Student: The target is UPF0102 protein SAMN02910264_00452 from Eubacteriales: MTNRKTLKQFIGDSGEEASVKMLESEGYKILRRNYAIHNVGEIDIIAEKDGEIHICEVRTRLNIGPYPDSTESVTRSKRNKVVRTAEFFVAENNLYDKNLVFEVVRVTHDKQGNIRRIDCVPF

The starting minibinder is: MSPEEIEIVRRVIATLSRIRDEYRALKAEAEAKGGSGKEDVEYYQAEIQILTSRIKEGYQMLKNA

The predicted pose of the binder on its target:
């Protein structure tokens, strides 16, 4: 009864769904979502395109105002956890010959709640 | 929730609904392919179900506001 979703979680979940849809529309094949290794870390989306494995962190924000805020960068600590978690995925799936590409998928909602922008930028 | 937060929830529900309609269209296209589209139909249906659950969560947030 007390595990109802917060507004922040709800916005984040919607951003992840939009990110999956955008990646698919650009030719990515989704390999895994919410891949987690206990006491190591979690990866939001793992996808493949053109023989490369894309390790994606989804960042969602609500842009309440006339101007978009600056993009938050992935912290060094978070980057290290994502990299370590990706190494487990590579080992589990024997992907040693594949290049890994680490990206942030940025999802920005406008003040009306519509998605204004989804883009990918390097870690 | 503030009135601003309530409006945000409503708009997010609308966004999820639009994405779900896109998956419904993709599912229909895959169904028209018959057996060769079966894996795609199953994938799109799973996404539709996830989106429906998230939309329901949004309506529950509005009900509790």
């Amino acid at each position: 009864m007390t595990n109802r979703k917060t507004l922040k979680q709800f916005i984040g979940d919607s951003g992840e769904e939009a990110s999956v849809k955008m990646l698919e529309s650009e030719g990515y094949k989704i390999l895994r979502r919410n891949y987690a290794i206990h006491n190591v870390g979690e990866i939001d989306i793992i996808a493949e395109k053109d023989g490369e494995i894309h390790i994606c962190e989804v960042r969602t924000r609500l842009n309440i105002g006339p101007y978009p805020d600056s993009t938050e960068s992935v912290t060094r600590s978070k980057r290290n956890k994502v990299v370590r978690t990706a190494e487990f995925f590579v080992a589990e799936n024997n992907l040693y010959d594949k290049n890994l590409v680490f990206e942030v998928v940025r999802v920005t909602h406008d003040k009306q709640g519509n998605i204004r922008r989804i883009d990918c930028v390097p870690f | 929730m503030s009135p601003e937060e309530i409006e945000i929830v409503r708009r997010v529900i609308a966004t999820l609904s639009r994405i779900r309609d896109e998956y419904r269209a993709l599912k229909a296209e895959a169904e028209a392919k018959g057996g060769s589209g079966k894996e795609d139909v199953e994938y799109y249906q799973a996404e539709i179900q996830i989106l429906t659950s998230r939309i329901k969560e949004g309506y529950q947030m509005l009900k509790n506001a």

Tutor: All the structures and outcomes here come from computer predictions, not measurements.

Student: The first design changes the binder by I19Y and L51K. What happens?

Tutor: Predicted binding is much stronger. On the binder's first helix, I19 lies against the target's A18 and K21, and the larger tyrosine also reaches E17. On the second helix, L51 merely rests on that glutamate, whereas lysine adds a salt bridge, despite the target's positive R33 nearby. Either change or both could be responsible. This becomes the template, the best design so far, on which the next is built.

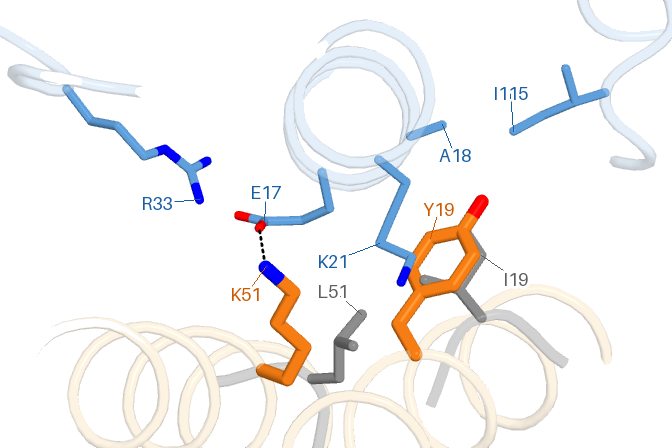
I19Y and L51K near the target's E17, A18, K21 and R33, with old side chains gray, new ones orange and target residues blue. The close-ups each come from a single predicted structure, whose polar contacts are dashed; only those that persist from model to model count as bonds in the text.

Student: What about I8K, L16M and Y43S?

Tutor: Computed binding goes down sharply. Binder position 8 trades the target's I11 and Q112 for G113, and position 16 trades F10 for S14. Serine cannot replace the binder's Y43, which hydrogen-bonds to the target's E24 and leans on I30. Each change gives up a hydrophobic partner, so the cost may be shared. The template stays.

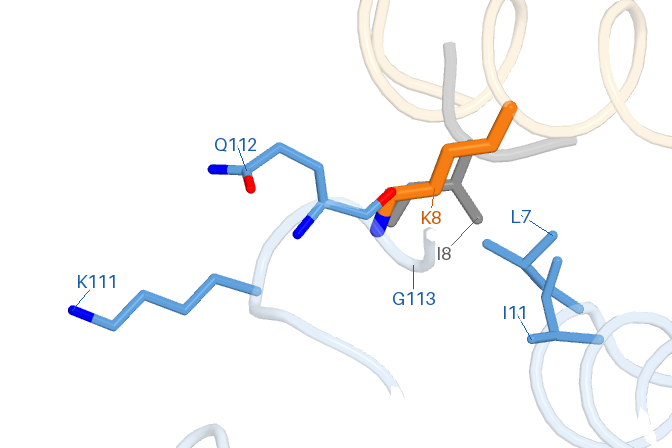
I8K beside the target's I11, Q112 and G113.

Student: And E22T, E47L and R54M?

Tutor: This is expected to be a much weaker binder, and the model cannot place it reliably. In the template, the binder's E22, E47 and R54 form salt bridges with the target's K21, R33 and E17, respectively. Removing all those charges plausibly explains the drop, though there are no trustworthy new contacts to inspect.

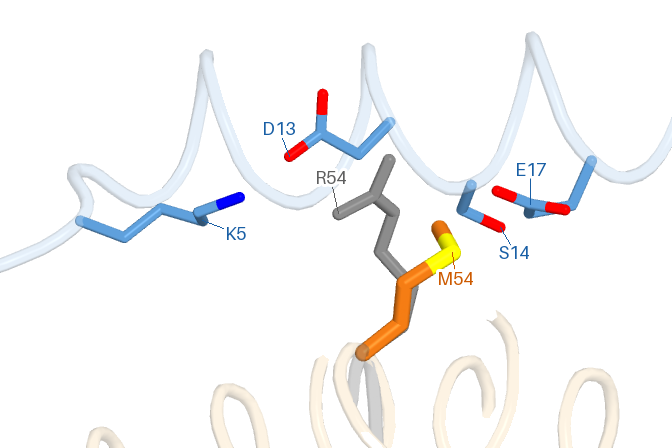
R54M, overlaid on the template's pose, near the target's K5, D13 and E17.

Student: How do L16F, K51Y and E57D fare?

Tutor: Predicted binding is far weaker, so none is kept. The binder's F16 adds contact with the target's S14, and D57 adds F10 while keeping its salt bridge to K5. But Y51 offers the target's E17 a hydrogen bond in place of a salt bridge, and the binder's Y19 slips off E17 and A18. I suspect the disturbance around that glutamate.

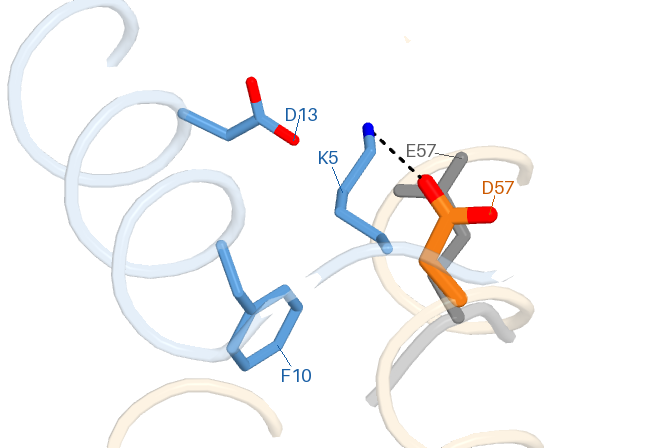
E57D among the target's K5, F10 and D13.

Student: Suppose E57D comes with E5A instead.

Tutor: Computed binding goes up, and this is the new template. Alanine at binder position 5 only grazes the target's L7, which glutamate lay against. The shorter D57 again holds the target's K5 and adds F10. That extra contact may help, as may shedding a charge beside a leucine, but the two effects can't be separated.

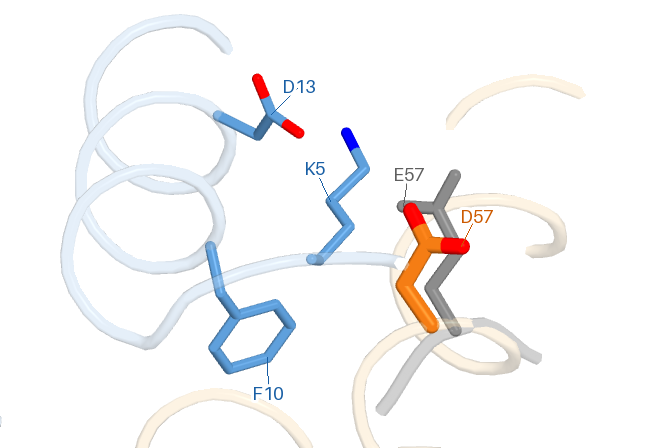
E57D with the target's K5, F10 and D13.

Student: What do V12W and I50Q do?

Tutor: They make predicted binding much weaker, with no dependable arrangement of the complex. In the template, the binder's V12 sits against the target's F10, and I50 against R33. Tryptophan may be too bulky for the first site, and polar glutamine may suit the arginine's hydrocarbon stem less well. Both go back.

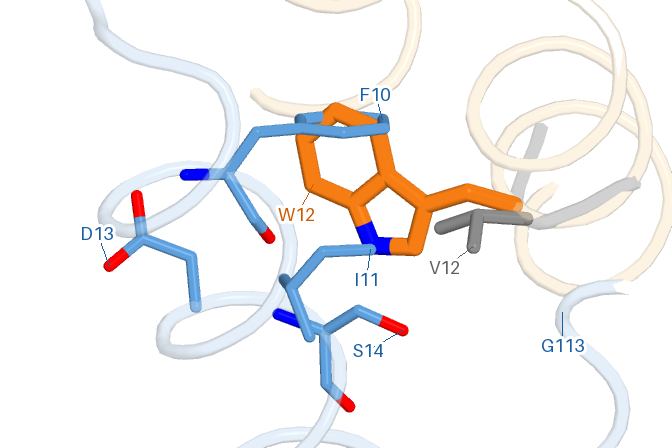
V12W, superimposed on the template's pose, near the target's F10, I11 and S14.

Student: And leucine at two neighboring positions, I8L and V9L?

Tutor: That is expected to be a weaker binder. The binder's L9 meets the target's F10 just as valine does. L8, however, turns toward the target's I11 and L62 and away from Q112 and G113, while the binder's R11 loses G113 and N114 but gains Q112. A poorer fit to that target loop may be the cost, so the template stands.

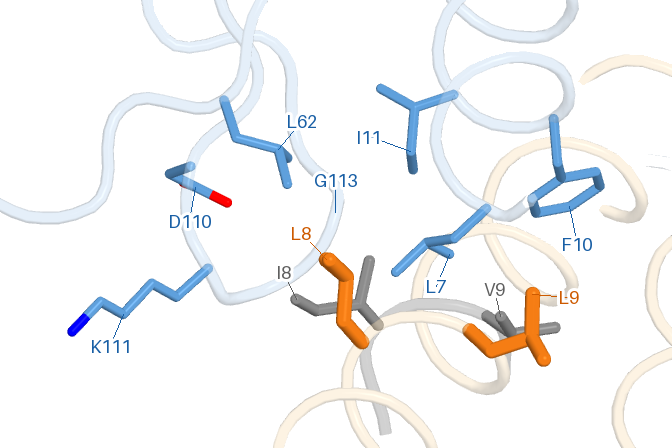
I8L and V9L near the target's F10, I11, L62 and G113.

Student: What comes of E22I with E47D?

Tutor: Computed binding falls steeply. Isoleucine at binder position 22 gives up the salt bridge to the target's K21 and hardly reaches it. D47 behaves like the glutamate, pairing with the target's R33 while sitting near the like-charged E17. The binder's I8 and R11 also lose the target's G113. The missing bridge is a plausible cause, though it isn't isolated.

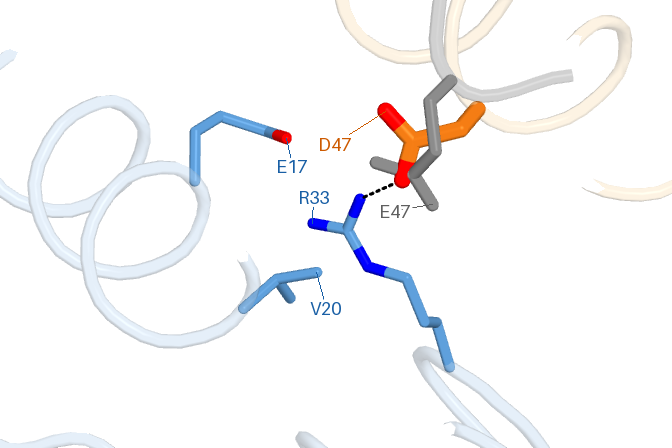
E47D near the target's E17, V20 and R33.

Student: How about V12I, L16F and E47Q?

Tutor: Predicted binding is stronger, and all three enter the template. The binder's I12 extends from the target's F10 to I11 and S14, and F16 spreads over D13 and S14 as well as F10 and E17. Both seem to cover the target helix more fully. The binder's neutral Q47 hydrogen-bonds to the target's R33, giving up a salt bridge but also the repulsion from E17.

With L16F and E57D now both present in improved designs, K51Y looks the likeliest cause of the drop when those three came together.

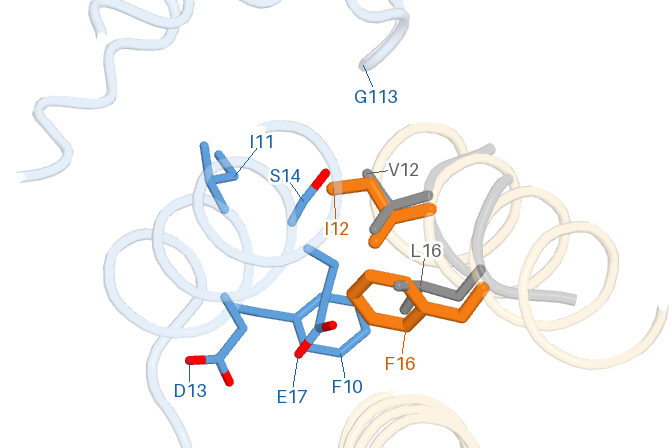
V12I and L16F along the target's F10, I11, D13, S14 and E17.

Student: What happens with Y23L, E39T and R54K?

Tutor: The result is expected to be a far weaker binder. The binder's Y23 touches the target's K21 and hydrogen-bonds to E24, and its E39 pairs with K29; neither replacement keeps a lasting contact. The binder's R54 bridges to both D13 and E17 on the target, whereas lysine holds only D13. Every change removes a polar link, and none is retained.

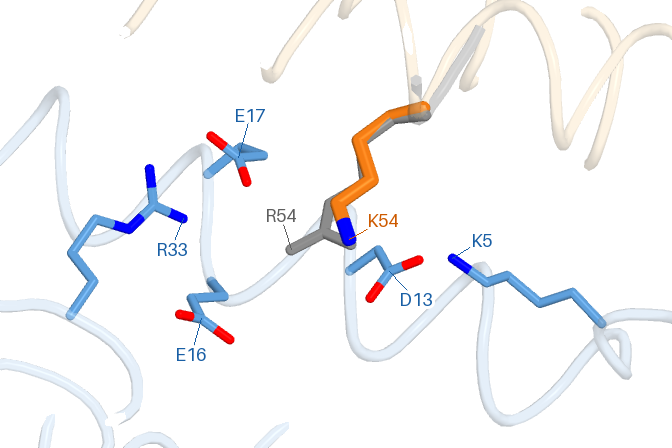
R54K near the target's K5, D13 and E17.

Student: And E7Q, Y19E and E39K?

Tutor: Computed binding drops a long way. The binder's E7 only brushes the target's Q112, so glutamine has little to lose. Glutamate at binder position 19 keeps the target's K21 but leaves E17 and A18, and reversing the charge at 39 ends the pairing with K29. Those two are the likelier causes.

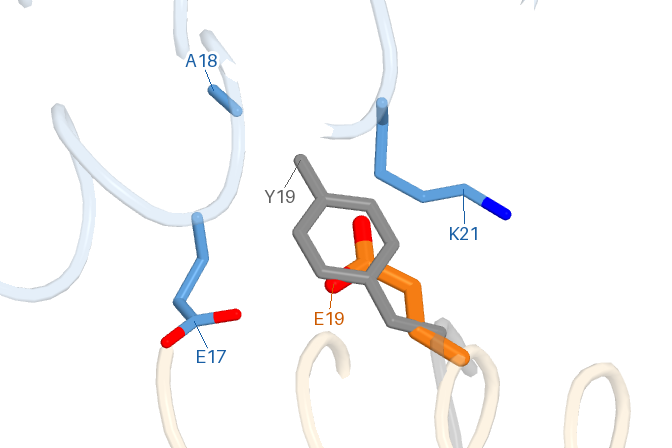
Y19E by the target's E17, A18 and K21.

Student: What is the effect of F16N and R54E?

Tutor: Predicted binding is much weaker, and the binder's position becomes uncertain. Small, polar asparagine replaces the binder ring covering the target helix from F10 to E17. Glutamate at binder position 54 would face the target's acidic D13 and E17, presumably turning attraction into repulsion. The template is unchanged.

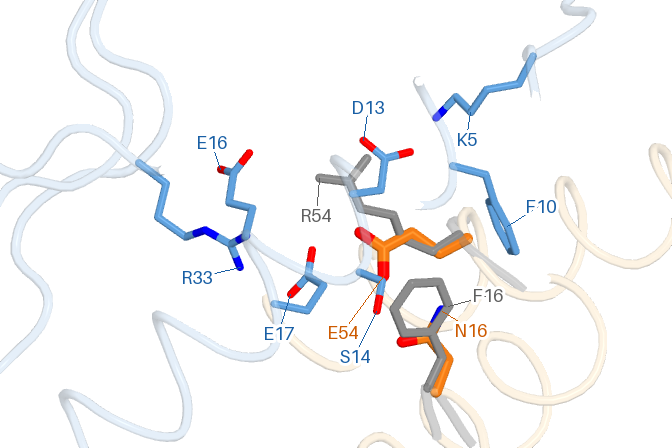
F16N and R54E, laid onto the template's pose, near the target's F10, D13, S14 and E17.

Student: What if I8L is paired with Y23A?

Tutor: Computed binding goes down. In this template, the binder's I8 nestles among the target's I11, L62 and the loop from K111 to G113. Leucine keeps I11 and L62 but again misses the loop, suggesting that shape matters as well as hydrophobicity. The binder's A23 also loses the target's K21 and E24. Neither change is kept.

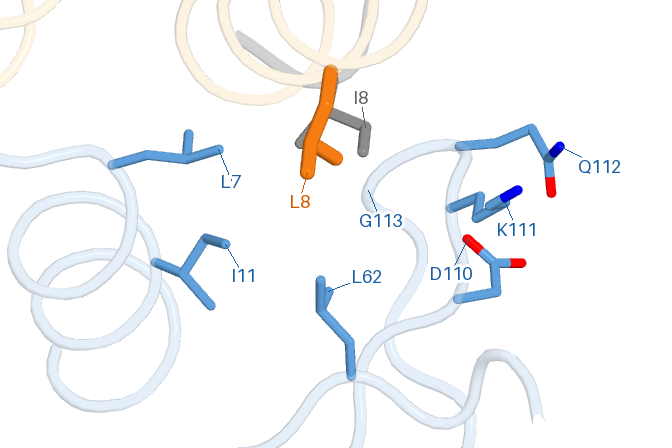
I8L with the target's I11, L62, K111, Q112 and G113.

Student: How do Y23H and D57Y compare?

Tutor: Predicted binding is about the same, so the template stays. Histidine at binder position 23 loses the target's K21 but preserves the hydrogen bond to E24. Y57 exchanges the salt bridge with the target's K5 for contact with T6, keeps F10 and removes a negative charge near D13. The binder's R54 also gains a bridge to the target's E16. Gains and losses may cancel.

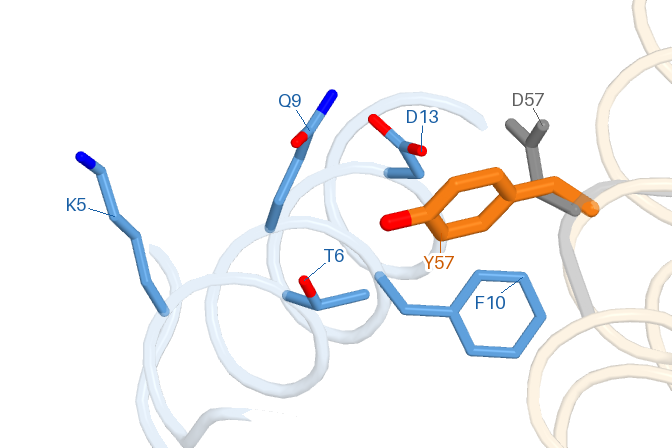
D57Y near the target's K5, T6, F10 and D13.

Student: What about Y19K, S36A and K63Y?

Tutor: This is expected to be a much weaker binder. Binder positions 36 and 63 stay clear of the target before and after, which points toward Y19K. The lysine abandons the target's E17, A18 and K21 and ends up near the like-charged R33. The binder appears to shift, with its Y23 now hydrogen-bonding to that arginine and its E22 losing the target's K21.

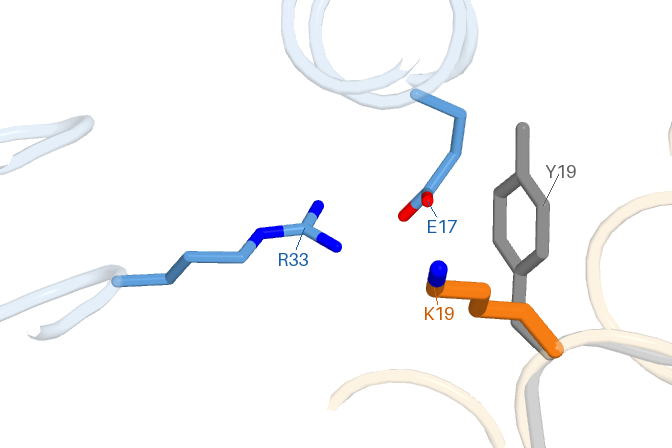
Y19K near the target's E17 and R33, with the old binder laid onto the new pose.

Student: And I8H with R54K?

Tutor: Predicted binding is weaker. The binder's H8 retains the target's I11 and G113 but loses L62, K111 and Q112. K54 once more bridges to the target's D13 without E17. Arginine's broad charged tip seems better able to span both acids, though the histidine may share the cost.

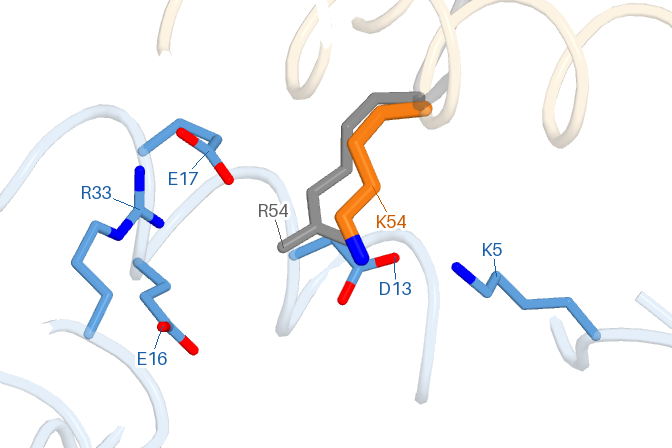
R54K beside the target's D13, E16 and E17.

Student: What do I50L and R54E give?

Tutor: A large fall in computed binding, with no credible docking. Leucine is a modest change to the binder side chain resting on the target's R33. R54E again aims an acid at the target's D13 and E17, making it the stronger suspect, though it never appears alone.

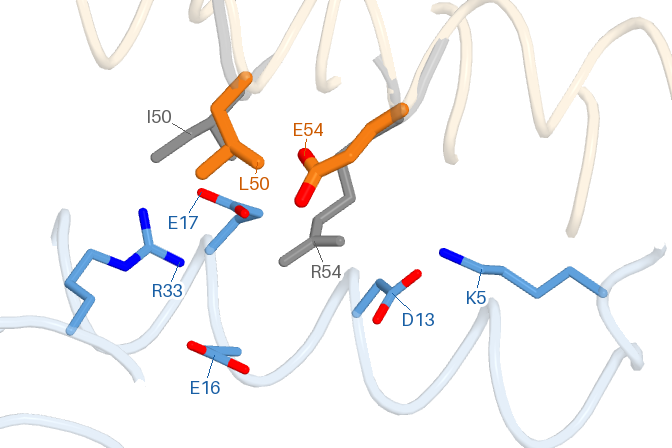
I50L and R54E, overlaid on the template's pose, near the target's D13, E17 and R33.

Student: And Y43K with Q47E?

Tutor: Predicted binding is far weaker. The binder's K43 loses tyrosine's hydrogen bond to the target's E24 and only skims K29 and I30. E47 restores the salt bridge to the target's R33 but sits near the negative E17 and E24. Earlier templates tolerate that glutamate, so losing the tyrosine probably matters more. Both changes are dropped.

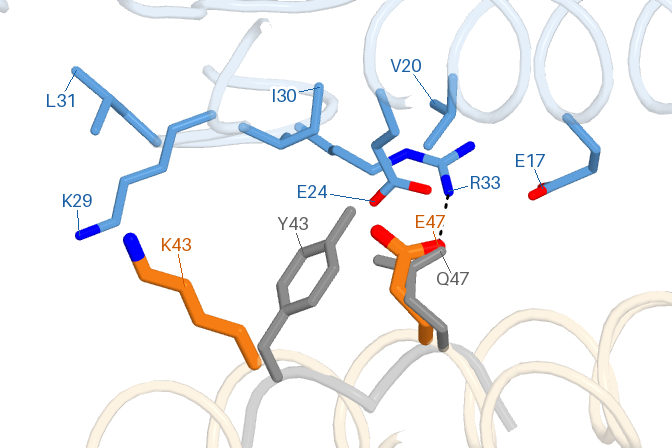
Y43K and Q47E near the target's E17, E24, K29, I30 and R33.

Student: Which design is best overall?

Tutor: The template carrying E5A, V12I, L16F, I19Y, E47Q, L51K and E57D. Its modelled interface is confident, and it is expected to be a much stronger binder than the start: MSPEAIEIVRRIIATFSRYRDEYRALKAEAEAKGGSGKEDVEYYQAQIQIKTSRIKDGYQMLKNA

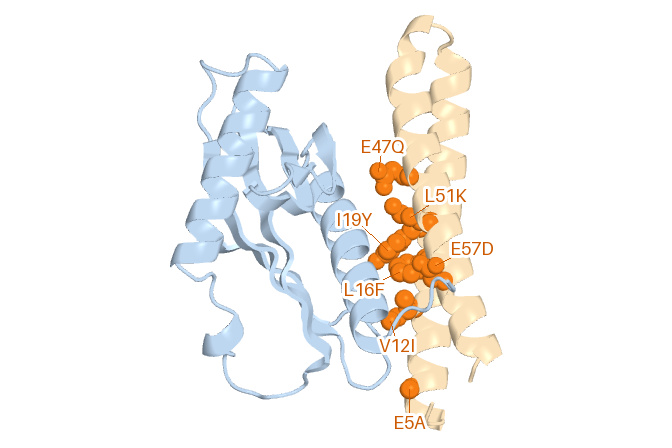
The whole final complex, with the target pale blue, the binder pale orange and side chains that differ from the start as orange spheres.

Student: So what does this target want from a binder?

Tutor: Since the changes come in groups, preferences at single positions are inferences. On the binder's first helix, the predictions favor fitted hydrophobic side chains: I8 against the target's I11, L62 and the loop around Q112, then I12, F16 and Y19 along the target helix from F10 to K21.

On the second helix, they favor the binder's K51 and R54 facing the target's acidic patch, both reaching E17 and the arginine also D13. Beside these, the binder's neutral Q47 and hydrophobic I50 meet the target's R33. The target's E24 is best served by hydrogen-bonding rings, the binder's Y43 and Y23, with histidine a possible substitute at 23. Binder acids at 22 and 39 pair with the target's K21 and K29, while position 57 seems more tolerant.

The predictions argue against removing or reversing the positive charges at binder positions 51 and 54, putting a charge at 19, or giving up the rings at 23 and 43. They also discourage tryptophan at 12 and even conservative-looking swaps such as I8L and R54K.